The target is ribonuclease P protein component 2.

Target sequence: MKRKIRRERQRYILFKIIRDTSSSFSKNEFLNILWKTIWTYYGMKTANKIGLWLIDFNLEKNYGIIRCTHQTKEVMISALSLIRSIDKRRIIFSPIKTSGTIKKLKELIFKNKIKE

Starting nanobody, numbered sequentially along the chain: QVQLQESGGGLVQAGGSLRLSCAASGRTFFFFSYGWYRQAPGKEREFVATIFFGGKTKYADSVKGRFTISRDNAKNTVYLQMNSLKPEDTAVYYCAASFQAGADELRGPEGWDYWGQGTQVTVSS

Backbone model:
Amino acid sequence: MKRKIRRERQRYILFKIIRDTSSSFSKNEFLNILWKTIWTYYGMKTANKIGLWLIDFNLEKNYGIIRCTHQTKEVMISALSLIRSIDKRRIIFSPIKTSGTIKKLKELIFKNKIKE
Amino acid sequence: QVQLQESGGGLVQAGGSLRLSCAASGRTFFFFSYGWYRQAPGKEREFVATIFFGGKTKYADSVKGRFTISRDNAKNTVYLQMNSLKPEDTAVYYCAASFQAGADELRGPEGWDYWGQGTQVTVSS
């Protein structure tokens, strides 16, 4: 298996989810609006380069961790920040920290550095 | 929720052609990546083809040049055109869908969020 063909470094983005407690949504709704935002503002060629992978999605603690390539880190941060709602539910995704490892982001979550 | 329904399977002679369809229900068809997998009796489910919502495609080496994956966003349908069929292509074919990153990274079954129930393809000698 030739996993070495990819040369791009991965980056992980921890983001906070800011919403009313009555405003719930699914992983698929989140990914749909995120892809739509990337495609709308940056185009199809950029969308093909993202390497998006949702690592963690936790509505109980209102955070997520998402993977992208190092090259597309700023695109991903901007796309998250552009989202203001999902189907008229006001929801904001606030990037908190990027890291080359998931471990560092999970340490931040564990220490309760992520507040509402 | 997304539901996937395959159709178009059947019995065909070696060298023949079949076109499989996968109808997707739900509002999010455009941004899904779709894939076709197949499983012969006694074997693990194996990758056949994927298509990213941006149109990029990938194929298993065993089907490259013979099979073509395509999508029709107006009909919420994904197709697998299978030409030059061989007895070795006999399997249950499954459609799969995911919002995960581009088709290049979706090789194993664990990256797919939704699966159809499968359609049988039998290729006789």

All structures and outcomes here come from computation, not from experiment.

Q: The starting nanobody is the first working design. What happens when it receives Arg27Trp in CDR1 and Tyr114Lys in CDR3?

A: Computed binding goes down. Arg27 forms a salt bridge with target Asp87, and Tyr114 a hydrogen bond with target Asn28. The candidate cannot be placed reliably, so its contacts are unknown, and either mutation could be responsible.

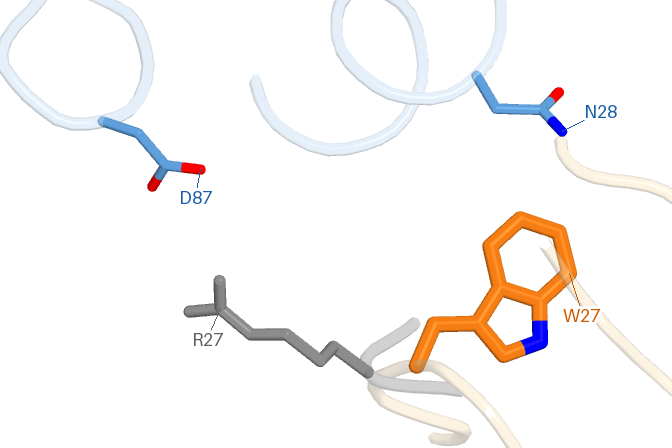
Arg27Trp overlaid on the earlier pose near target Asn28 and Asp87, with the old side chain gray, the new orange and the target blue. In every panel, a dashed line is a polar contact in that particular model; some don't hold up in repeat predictions, and the text doesn't count them.

Q: What does Gly54Asp in CDR2 do?

A: The candidate is expected to be a weaker binder. Glycine only grazes target Met44, and the aspartate version has no dependable pose. A charged side chain may fit poorly here, but the contacts cannot confirm that.

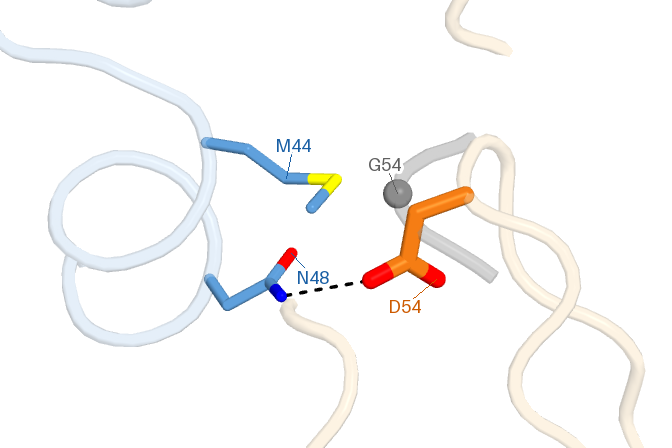
Gly54Asp beside target Met44 and Asn48.

Q: How does Phe99Leu in CDR3 fare?

A: Computed binding goes up sharply, and this becomes the working design. Phenylalanine lies against the target's helical Asn28, Leu31, Asn32 and Trp35. Leucine stops packing against Trp35 but keeps the other contacts and the backbone hydrogen bond to Trp35. The smaller hydrophobic side chain probably fits the helix more comfortably.

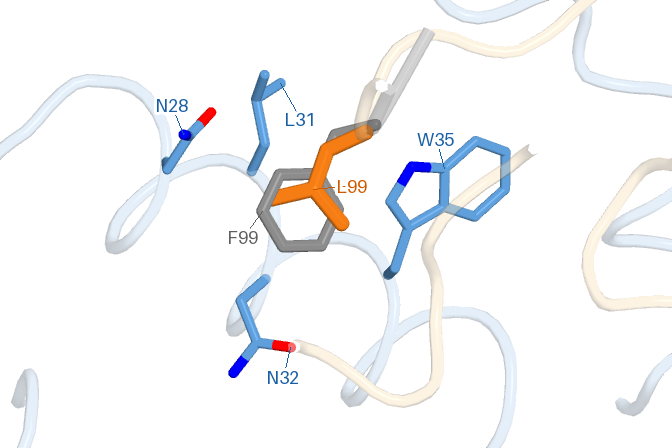
Phe99Leu with target Asn28, Leu31, Asn32 and Trp35.

Q: What about Leu99Gln at the same position?

A: A much weaker binder is predicted. Glutamine keeps the backbone bond and the contact with target Leu31, but trades packing on target Asn28 and Asn32 for a hydrogen bond to Asn28. That bond apparently does not repay the cost of taking an amide out of water.

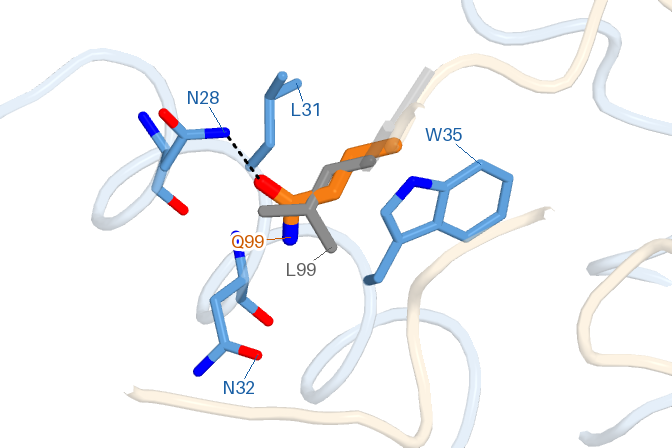
Leu99Gln with target Asn28, Leu31, Asn32 and Trp35.

Q: What follows from pairing Arg27Lys with Leu99Arg?

A: Computed binding goes down. In the working design Arg27 pairs with target Glu29, whereas lysine finds no lasting partner. Arg99 retains most of leucine's contacts but hydrogen-bonds to target Asn32 instead of packing against it. The two effects cannot be separated.

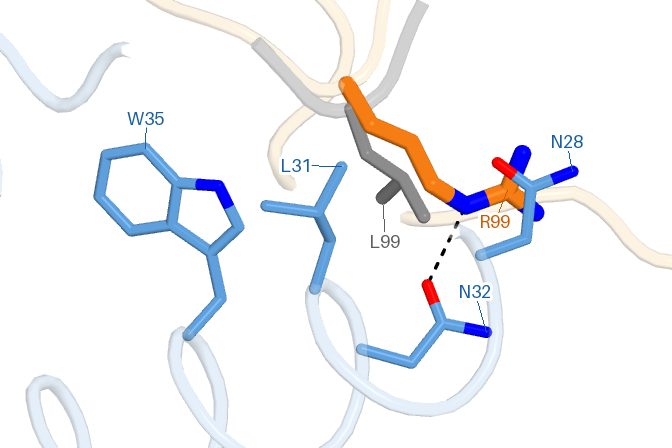
Leu99Arg with target Asn28, Leu31, Asn32 and Trp35.

Q: How does Lys56Arg in CDR2 compare?

A: Computed binding is essentially unchanged, so the mutation is not kept. Lysine has no stable contact, while arginine hydrogen-bonds to the backbone of target Asn48. Meanwhile, binder Phe52 loses its packing against target Trp35, Ala47 and Asn48. An added hydrogen bond need not bring a net gain.

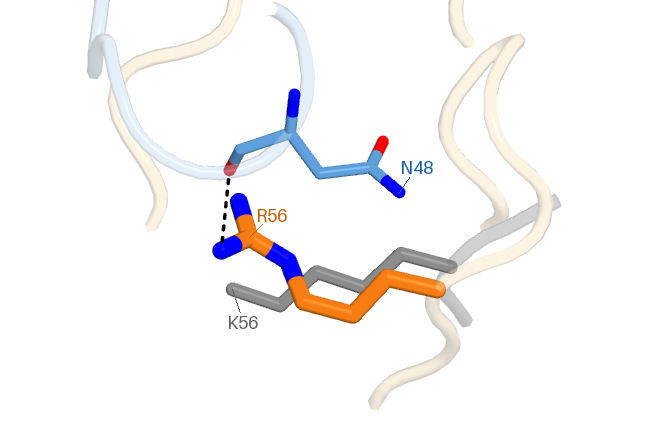
Lys56Arg beside target Asn48.

Q: What is the effect of Leu99His?

A: Computed binding goes down steeply. Leucine's packing along the target helix gives way to an uncertain pose, so no new contacts can be read. A polar ring plausibly suits this spot less than a compact aliphatic group does.

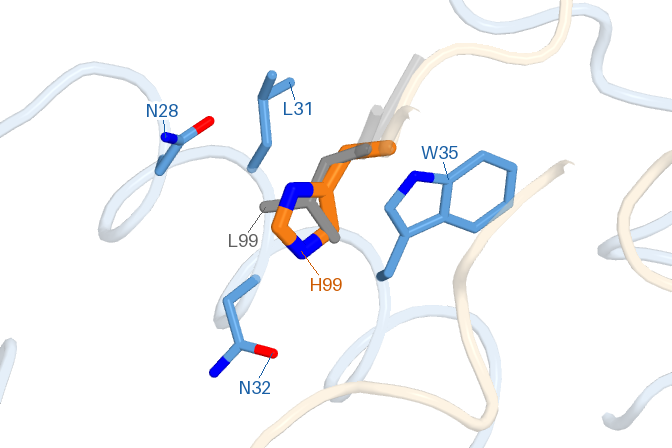
Leu99His with target Asn28, Leu31, Asn32 and Trp35.

Q: What happens with Phe53Arg in CDR2?

A: This candidate is expected to be a far weaker binder. Phenylalanine rests on target Trp35 and Trp39, while arginine keeps only Trp35 and hydrogen-bonds to the backbone of target Ile50. Binder Phe52 also loses its packing, though binder Thr28 and Tyr114 gain contacts. A charge probably sits poorly on this aromatic surface.

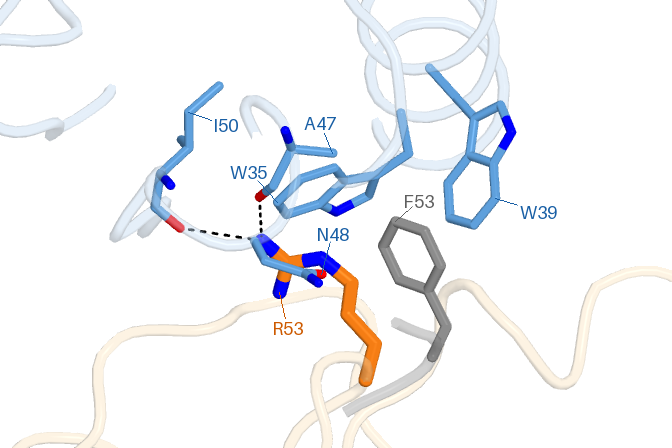
Phe53Arg with target Trp35, Trp39 and Ile50.

Q: How do Phe31Tyr in CDR1 and Gln100Trp in CDR3 fare together?

A: Computed binding goes down a long way. Tyrosine preserves phenylalanine's packing on target Trp35, Lys36 and Trp39. Gln100 lies against target Trp53 and hydrogen-bonds to the backbone of target Leu54, whereas tryptophan merely brushes target Trp35 and Leu52. Binder Arg107 also replaces Leu106 against target Trp53. Gln100Trp looks the likelier cause, but neither mutation is tested alone.

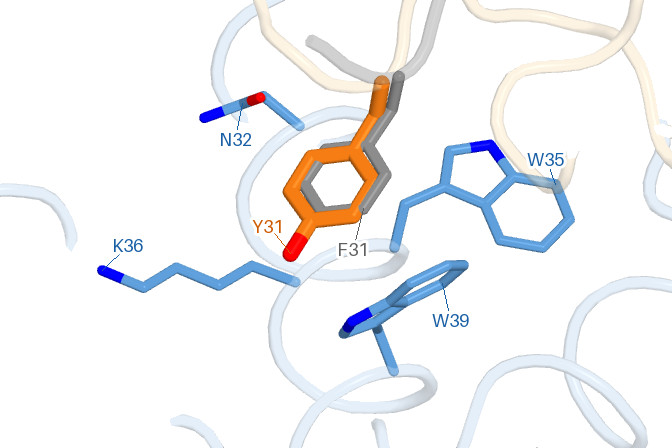
Phe31Tyr with target Trp35, Lys36 and Trp39.

Q: What does Phe53Gln do?

A: A weaker binder is expected. Glutamine holds on to target Trp35 but not Trp39, and binder Phe52 again loses its packing. Despite new contacts from binder Gln100 and Ala101, even an uncharged polar group seems a poor substitute for the ring.

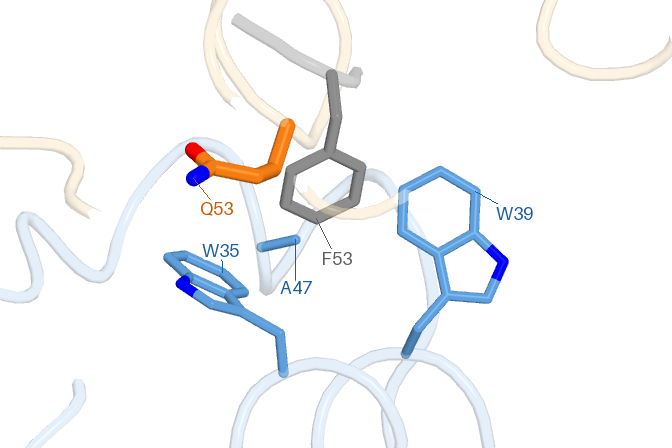
Phe53Gln with target Trp35, Trp39 and Ala47.

Q: And Phe31Ala?

A: Computed binding goes down markedly. The ring spans target Trp35, Lys36 and Trp39, while alanine makes no persistent contact, and binder Phe52 disengages too. A methyl group is presumably too small to cover this patch.

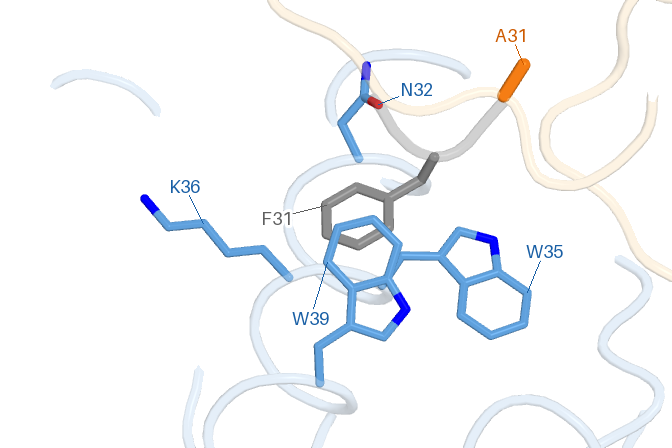
Phe31Ala with target Trp35, Lys36 and Trp39.

Q: What comes of Phe29Ser in CDR1?

A: The prediction is a much weaker binder. Phenylalanine packs against target Asn28 and Asn32, but serine scarcely reaches Asn32. This suggests that polar target residues, too, can offer a ring a useful packing surface.

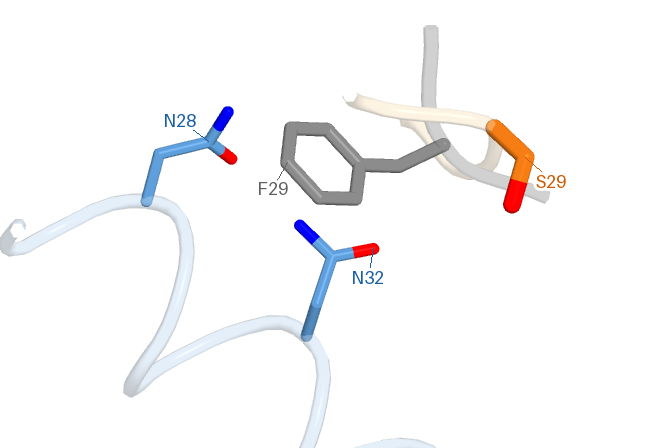
Phe29Ser beside target Asn28 and Asn32.

Q: What happens when CDR3 takes both Ser98Thr and Gly102Asp?

A: Computed binding goes up greatly, and both mutations enter the working design. Neither serine nor threonine at 98 engages the target steadily. Unlike glycine, Asp102 forms salt bridges with target Arg6 and Arg67 and lies against target Trp53. Binder Asp104 also gains a bridge to Arg6. Charge pairing is the likely explanation, though Thr98 may contribute. Binder Phe52 loses its packing here as well, so those contacts appear dispensable.

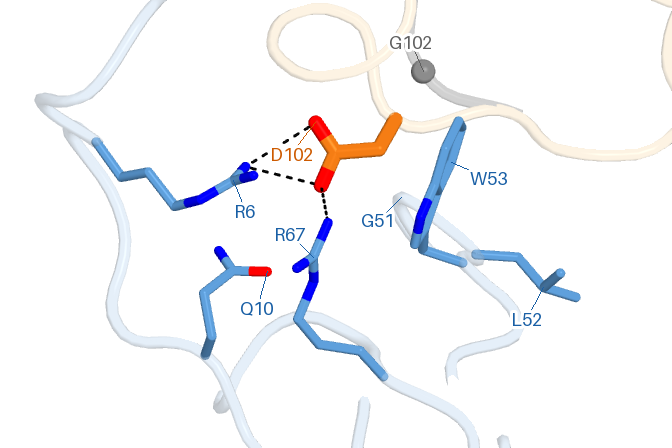
Gly102Asp with target Arg6, Trp53 and Arg67.

Q: How does Lys58Asp in CDR2 fare?

A: The candidate is expected to be a stronger binder and becomes the working design. Neither residue has a stable target contact, and binder Phe30 loses its packing on target Trp39, so contacts do not explain the gain. Longer-range attraction to this lysine- and arginine-rich target is one possibility.

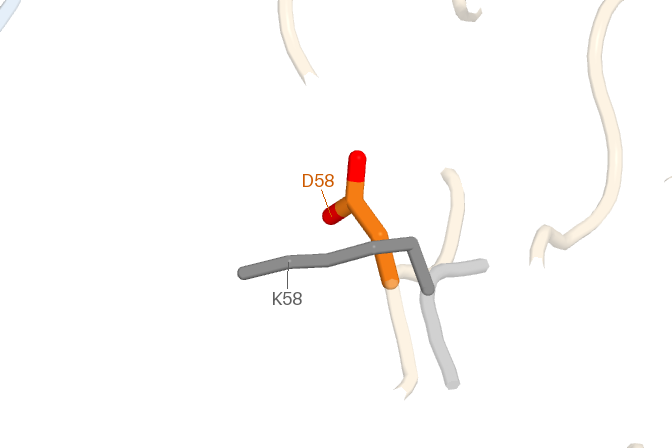
Lys58Asp, with no target residue near enough to draw.

Q: What is the effect of Phe53Ile?

A: Computed binding stays about level, and Phe53 is retained. The ring now rests on target Trp35 and Ala47, whereas isoleucine rests on target Trp39. Binder Phe30 regains Trp39, and binder Asp104 adds a salt bridge to target Arg7. Set beside arginine and glutamine, this suggests that hydrophobicity matters more here than aromaticity.

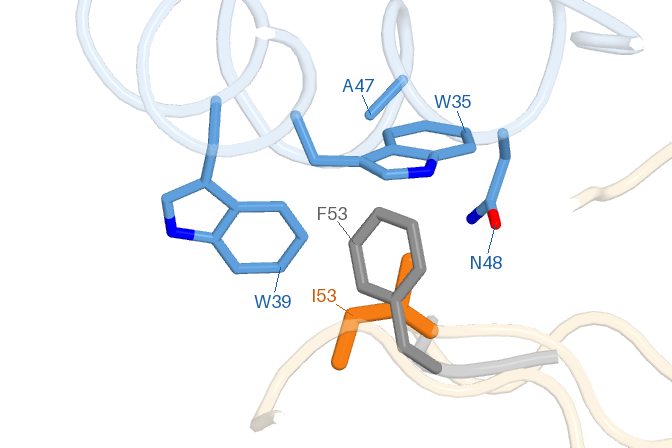
Phe53Ile with target Trp35, Trp39 and Ala47.

The best design overall carries Lys58Asp, Ser98Thr, Phe99Leu and Gly102Asp, and is expected to be a far stronger binder than the start.

Final sequence: QVQLQESGGGLVQAGGSLRLSCAASGRTFFFFSYGWYRQAPGKEREFVATIFFGGKTDYADSVKGRFTISRDNAKNTVYLQMNSLKPEDTAVYYCAATLQADADELRGPEGWDYWGQGTQVTVSS

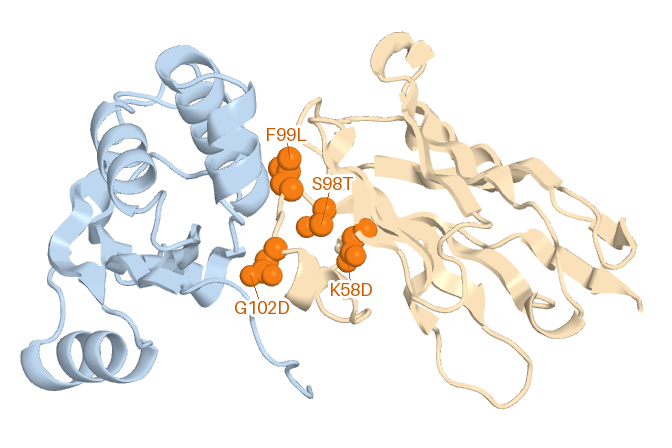
The final complex, with the target pale blue, the binder pale orange and the mutated side chains as orange spheres.

The predictions favor hydrophobic cover for the target helix from Asn28 to Trp39: phenylalanine at binder positions 29 and 31, phenylalanine or isoleucine at 53, and leucine at 99. They also favor an acidic CDR3, with Asp102, Asp104 and Glu105 facing the target's Arg6 and Arg67 patch, along with aspartate at 58 outside the contact area. In the best model, binder Gln100 and Ala101 hydrogen-bond to the target backbone, Leu106 covers target Trp53, and Asp113 and Tyr114 meet target Lys27 and Asn28, respectively. On the binder, the predictions argue against small side chains at 29 or 31, polar or charged ones at 53 or 99, a ring at 99, aspartate at 54 and possibly tryptophan at 100.